# Editing a nanobody against a response regulator receiver protein

The target was a response regulator receiver protein from Cytophagales.

Target sequence: MATPSLNTPQSLATFVCLVDDTADYRSLVELIFKGYLPGCSLRSFENGQAFLNTLQQLSEKPNLVLLDQHMPGLSGYQTLVALKQQAQYRFIPIVMMSADASHSEISSFYGAGAATFLPKPMDFNTLTETLLTACQYASKLA

Starting nanobody, numbered sequentially rather than by an antibody scheme: QVQLVESGGGLVQPGRSLRLSCAASGYLFKYVEMAWYRQAPGKQRELVASIDSEGRTKYADSVKGRFTISRDNGKNTVYLQMNSLKPEDTAVYYCNVFLQSYWGQGTQVTVSS

Computed backbone of the complex, before any changes:
Amino acid sequence: MATPSLNTPQSLATFVCLVDDTADYRSLVELIFKGYLPGCSLRSFENGQAFLNTLQQLSEKPNLVLLDQHMPGLSGYQTLVALKQQAQYRFIPIVMMSADASHSEISSFYGAGAATFLPKPMDFNTLTETLLTACQYASKLA
Amino acid sequence: QVQLVESGGGLVQPGRSLRLSCAASGYLFKYVEMAWYRQAPGKQRELVASIDSEGRTKYADSVKGRFTISRDNGKNTVYLQMNSLKPEDTAVYYCNVFLQSYWGQGTQVTVSS
């Protein structure tokens, strides 16, 4: 039996999408995935519209989406609503991320179907542990 | 802030069953995805099972077919029914809203012959 790494497309790895307009944050998360999360692949997007457009073209849907709330143009909340309105994406777990979210904002994320909410910023070790758990969760979905 | 209290752990022989309960506070319970995690000595905490707001469940391969997660939104409670327990199920079990970093004290499950 051949090992998965010889002829396996990237689709066998747990596939996570990050949508966040902050380049330094995208780079930090990419570093964590590359250095600490073997078995999970990450694709990052700088805004919600780019994510939604690309998602329509992907042969494999993400197992998990990490979605920043505060982005210019299409906000995280608006992106969340757009995803949950489409049957093919409705069950993809969406993790909302935000700094300084009010109680009412957090309630609206959950009401719109977010799987959970993560505050920003998180220290490196807490972020790494959280992303490892998210990756493990997403891998059990595959 | 949601407060979570786990209970129902204990010492049991292999092959026996336990039912864990997680009492939650907060008006968001019916909307959130809830999960059970466990942490064995010297190991990282791992996801065991999850249940979303619509009742859909997911399980770690190591427990699939033996464990059942359920929720009662009227009582703000999540359950983990653990059947056919094995020594490797020995751990402190925690419930939480999915991916939240706040943890209660958990409930100890020890499976020993």

All structures and binding outcomes here came from computation, not measurement.

Step 1. Pairing p.Tyr31Lys in the CDR1 loop with p.Leu99Ala in CDR3 gave a design predicted to bind worse than the start. Both swaps removed hydrophobic bulk, but neither design could be placed reliably on the target, so contacts offered no explanation. The start remained the parent.

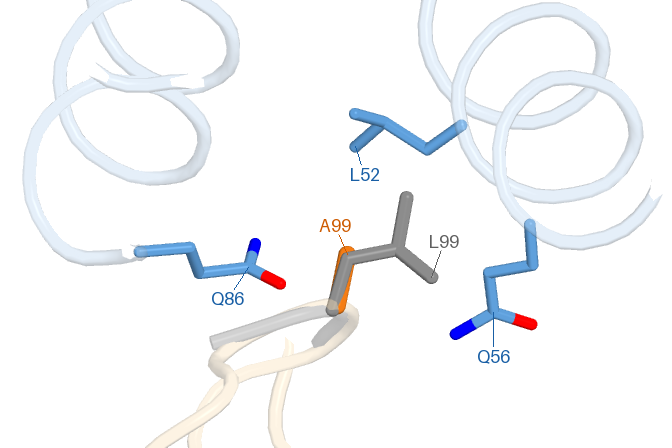
The p.Leu99Ala swap, with the old binder laid onto the new pose, the old side chain gray, the new one orange, and target Leu52, Gln56 and Gln86 blue. Each close-up shows one of several predicted models, with close polar atoms joined by dashes; the description keeps to bonds found in a majority of the models.

Step 2. With p.Tyr27Met and p.Glu33Gln in CDR1, the nanobody was predicted to bind better and became the parent. A defined pose emerged, in which Gln33 rested against target Ala115 and hydrogen-bonded to target Tyr137, while Met27 made no lasting contact. A neutral amide may have suited this uncharged patch better than an acid, though the swaps were not separated.

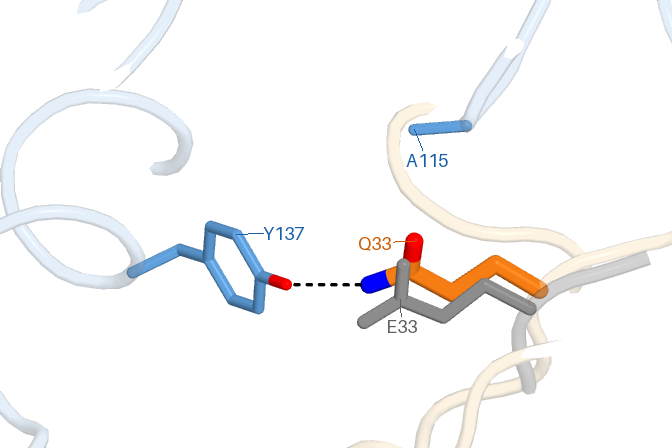
The p.Glu33Gln swap beside target Ala115 and Tyr137.

Step 3. The CDR3 variant p.Phe98Ile was predicted to bind far worse. Phe98 had lain against target Thr116 and Tyr137, with a backbone hydrogen bond to the threonine. Isoleucine left no reliable pose, suggesting that a short, branched side chain could not stand in for the ring.

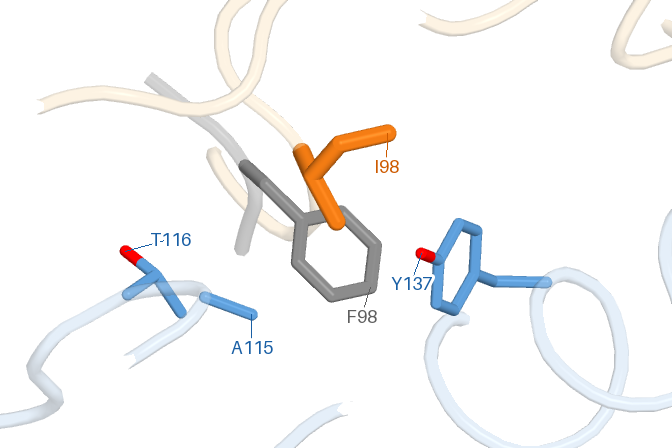
The p.Phe98Ile swap with target Ala115, Thr116 and Tyr137.

Step 4. Together, p.Leu28Arg and p.Val32Met in CDR1 improved predicted binding, and both were kept. Binder position 28 still met target Ser107, and position 32 still met target Tyr110, while binder Phe98 gained contact with target Ala115. The longer, flexible side chains may have fitted this target helix more comfortably.

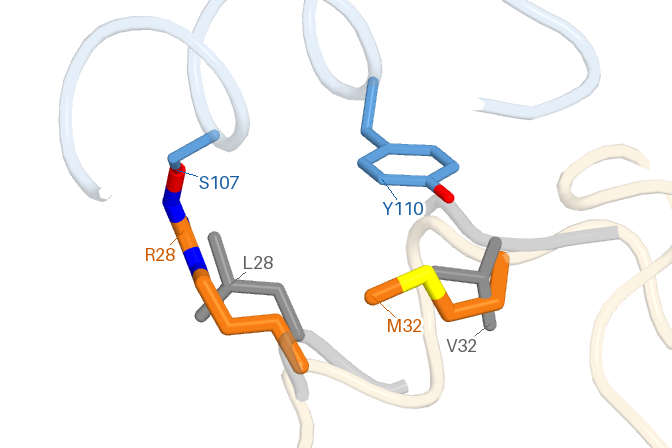
The p.Leu28Arg and p.Val32Met swaps with target Ser107 and Tyr110.

Step 5. A design carrying p.Arg56Met in CDR2 and p.Leu99Val was predicted to bind much worse. Arg56 had touched target Phe91, and Leu99 had nestled among target Val95, Thr116, Thr133 and Ala134. No dependable pose remained. Valine may have been too short for that pocket between strands and helix, but either swap could have been responsible.

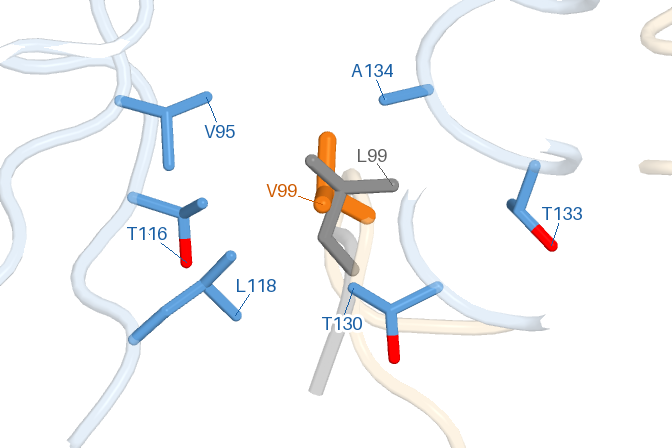
The p.Leu99Val swap among target Val95, Thr116, Leu118, Thr130, Thr133 and Ala134.

Step 6. On its own, p.Leu99Phe made predicted binding far worse. Leucine's pocket contacts gave way to an uncertain pose. Since phenylalanine is also hydrophobic, size or shape was the likely problem.

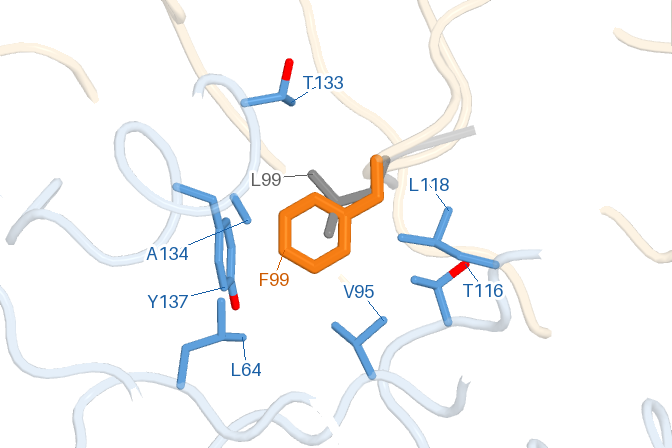
The p.Leu99Phe swap with target residues including Val95, Thr116, Thr133 and Ala134.

Step 7. After p.Met27Tyr restored the starting residue, the design was predicted to bind far better and became the parent. Methionine had lacked a steady partner, and tyrosine only grazed target Ser107. Elsewhere, binder Gln33 gained a backbone-to-backbone hydrogen bond with target Ala115. In the binder's framework, Arg45 formed a salt bridge with target Glu129, and Leu47 a backbone hydrogen bond to target Gln136. Gln33's bond to target Tyr137 disappeared, as did the contacts of binder Tyr31 with target Gly111 and binder Phe98 with target Ala115. Tyrosine probably acted indirectly, by changing how the nanobody sat.

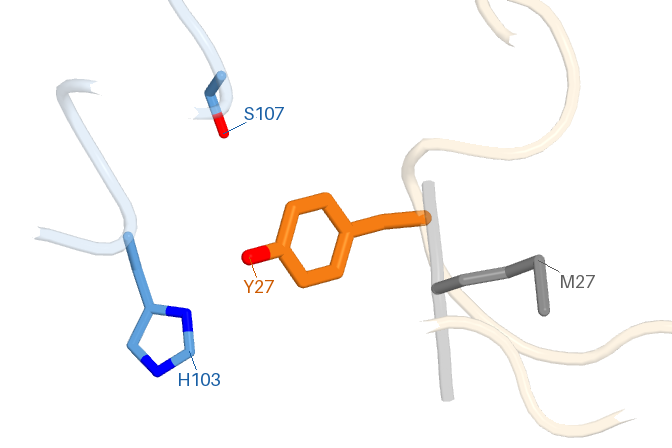
The p.Met27Tyr swap near target His103 and Ser107.

Step 8. Removing hydroxyls through p.Tyr27Phe and p.Tyr31Phe gave a design predicted to bind far worse. Phe27 had no steady contact, while Phe31 stayed on target Tyr110 and also reached Gly111. Binder Gln33 traded its backbone bond with target Ala115 for the earlier bond to Tyr137, and binder Arg45 lost its salt bridge. One or both hydroxyls may have helped maintain the parent's seating.

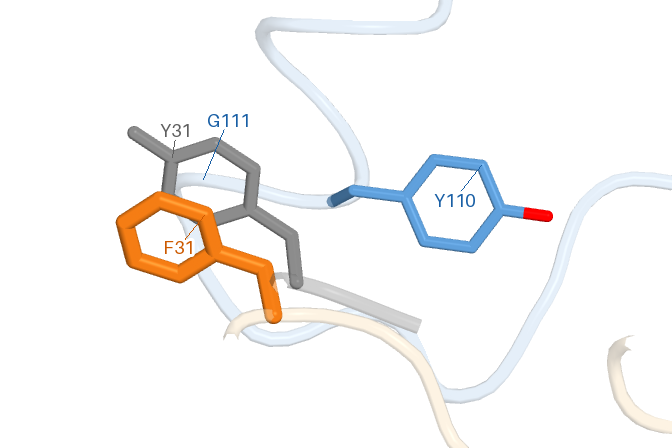
The p.Tyr31Phe swap with target Tyr110 and Gly111.

Step 9. The CDR2 pair p.Ser50Tyr and p.Lys58Ser sharply worsened predicted binding. Both original residues had touched target Tyr137, and Lys58 had also reached target Leu141 and Ala142. The variant had no trustworthy pose, perhaps because tyrosine crowded the site or serine lacked lysine's reach.

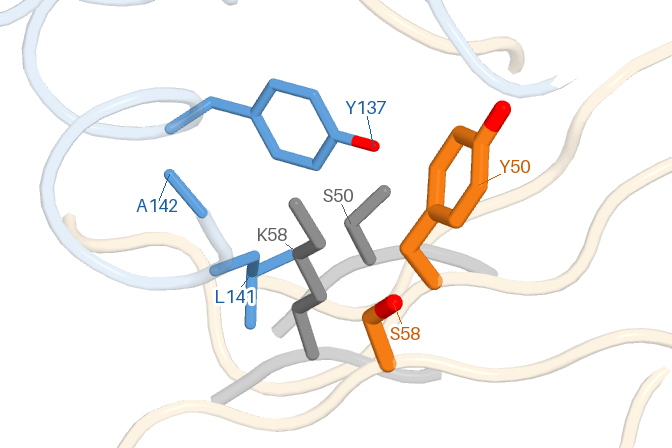
The p.Ser50Tyr and p.Lys58Ser swaps with target Tyr137, Leu141 and Ala142.

Step 10. With p.Arg28Asp and p.Leu99Ala, the nanobody was predicted to bind far worse. In this parent, Arg28 hydrogen-bonded to target Ser107 and the His103 backbone, and lay against target Ile106 and Tyr110. Binder Leu99 contacted target Val95, Leu118, Thr130, Thr133 and Ala134. The variant could not be placed with confidence, plausibly because aspartate could not donate those bonds and alanine underfilled the pocket.

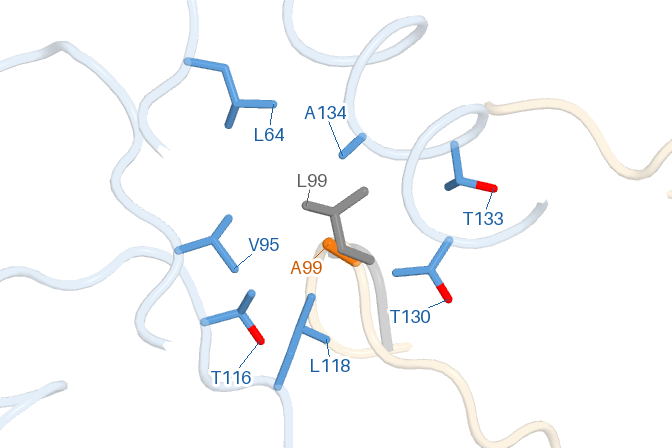
The p.Leu99Ala swap with target residues including Val95, Leu118, Thr130, Thr133 and Ala134.

Step 11. Predicted binding fell steeply with p.Gln33Glu and p.Phe98Leu. Glu33 engaged target Tyr137 in place of Ala115. Leu98 kept the backbone bond to target Thr116 and the contact with Tyr137, but no longer reached target Leu64. Either loss could have mattered.

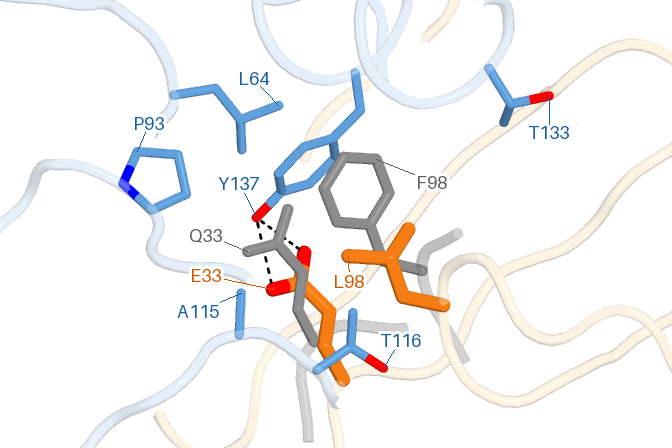
The p.Gln33Glu and p.Phe98Leu swaps with target residues including Leu64, Ala115, Thr116 and Tyr137.

Step 12. Combining p.Met32Asn and p.Arg56Phe produced a design predicted to bind much worse. The new residues kept their respective target partners, Tyr110 and Phe91. However, binder Arg28 lost its bond to target Ser107, framework Tyr37 left target Thr133, and binder Arg45's salt bridge broke. The cost seemed to be spread across the interface.

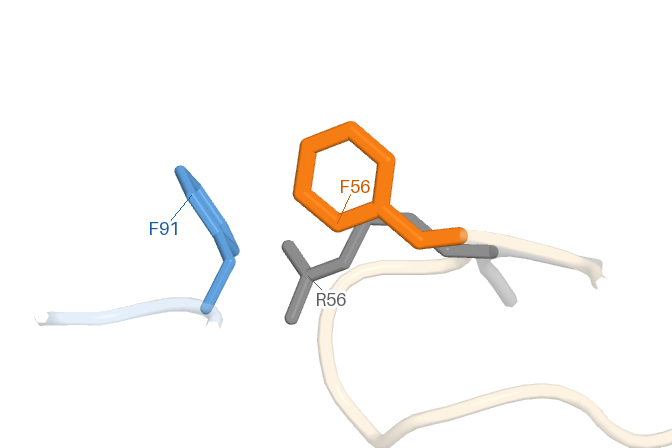
The p.Arg56Phe swap beside target Phe91.

Step 13. The variant with p.Tyr27Ile and p.Tyr31His was predicted to bind far worse. Ile27 lost the glancing contact with target Ser107, while His31 stayed on target Tyr110. As in step 8, the backbone bond to target Ala115 and the salt bridge to target Glu129 vanished. Binder Arg56 also came close to target Arg90, a potentially repulsive meeting of positive charges.

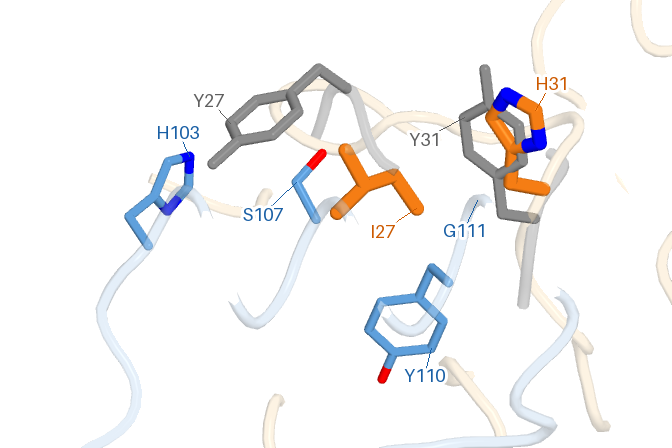
The p.Tyr27Ile and p.Tyr31His swaps with target His103, Ser107, Tyr110 and Gly111.

Step 14. Introducing p.Arg28Ile and p.Gln33Val left predicted binding far worse. Ile28 touched target Ser107 and Val33 touched target Ala115, but the hydrogen bonds at both positions were gone, along with the framework's bonds to target Glu129 and Gln136. Valine has the backbone groups that glutamine used, so losing that bond suggested a shift in position.

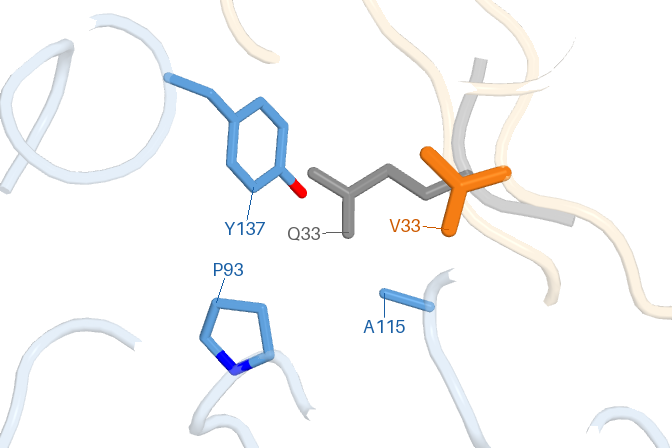
The p.Gln33Val swap with target Pro93, Ala115 and Tyr137.

Step 15. With p.Leu99Tyr alone, the nanobody was predicted to bind far worse. Leucine had filled the pocket around target Val95 and Ala134, whereas tyrosine yielded no convincing pose. As with phenylalanine, the ring was probably too bulky.

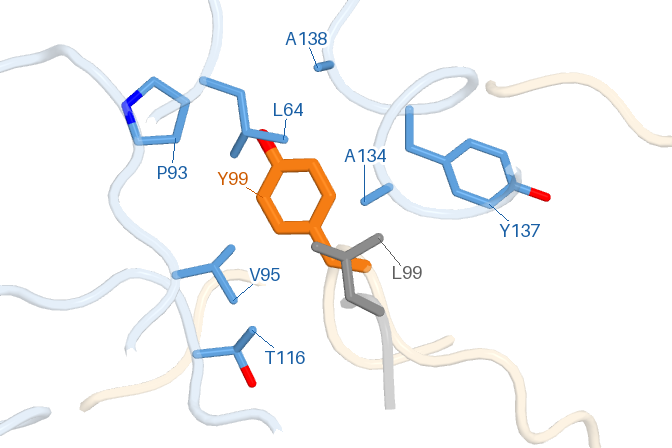
The p.Leu99Tyr swap with target residues including Leu64, Val95, Ala134 and Tyr137.

Step 16. The CDR3 swap p.Ser101Ala left predicted binding about the same and was not kept. Both side chains only brushed target Thr126, so the hydroxyl apparently contributed little.

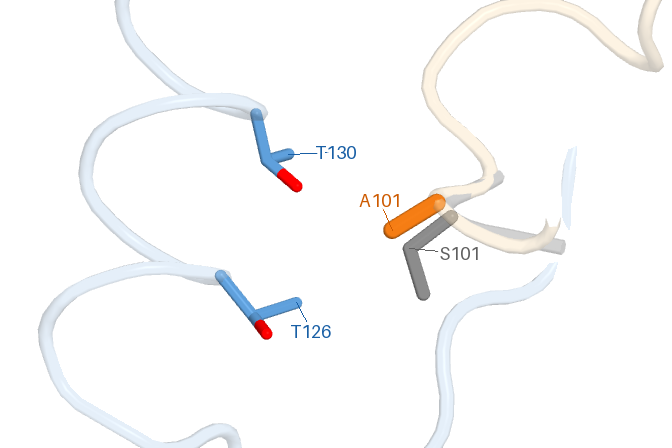
The p.Ser101Ala swap near target Thr126 and Thr130.

Step 17. A design with p.Met32Val and p.Arg56Ser was predicted to bind much worse. The longer side chains had rested on target Tyr110 and Phe91, respectively, and shortening both left the pose unresolved. Val32 had allowed a defined pose in step 2, so valine alone might not explain this.

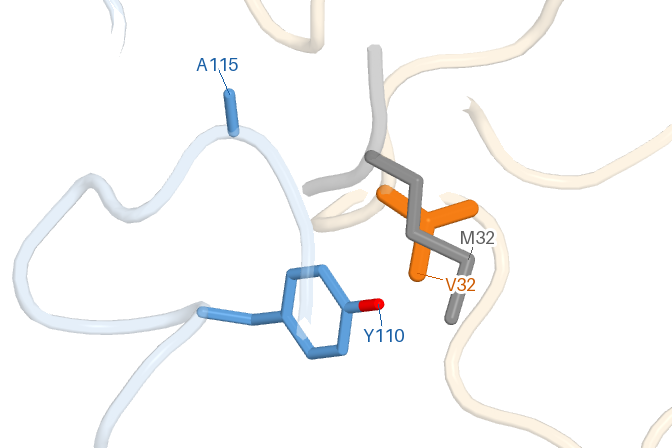
The p.Met32Val swap with target Tyr110 and Ala115.

The best design was the parent from step 7, which differed from the start by p.Leu28Arg, p.Val32Met and p.Glu33Gln. It was predicted to bind far better than the start, with a confidently modelled interface.

Final sequence: QVQLVESGGGLVQPGRSLRLSCAASGYRFKYMQMAWYRQAPGKQRELVASIDSEGRTKYADSVKGRFTISRDNGKNTVYLQMNSLKPEDTAVYYCNVFLQSYWGQGTQVTVSS

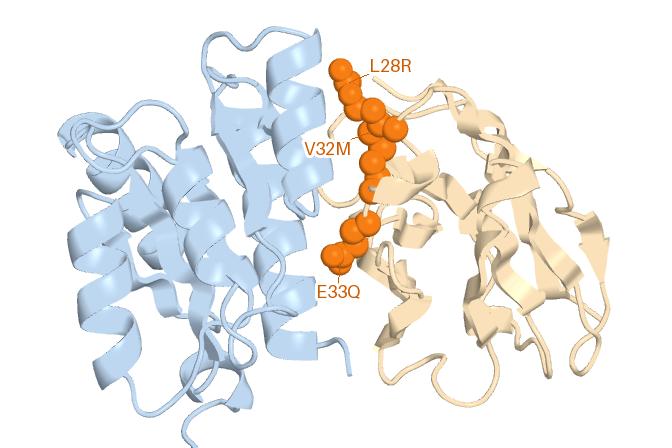
The whole final complex, with the target pale blue, the binder pale orange, and side chains that differ from the start as orange spheres.

The predictions favored a closely fitted, hydrophobic CDR3. Single swaps supported leucine over aromatic rings at binder position 99, in the pocket around target Val95, and phenylalanine over isoleucine at position 98, against target Leu64 and Tyr137. Smaller residues at 99 also fared poorly, though only in paired swaps.

In CDR1, they favored Tyr27 despite its slight contact. Paired swaps pointed less firmly to a long hydrogen-bond donor, Arg28, along the target helix, to Tyr31 and a flexible Met32 against target Tyr110, and to neutral Gln33 with its backbone bonded to target Ala115.

In CDR2, the preferred design kept a small Ser50 and long Arg56 and Lys58, while framework Tyr37, Arg45 and Leu47 met the target helix bearing Glu129, Thr133 and Gln136. The predictions argued against resizing Leu99, shrinking Phe98, or making loop swaps that preserve a local contact while unsettling those framework interactions.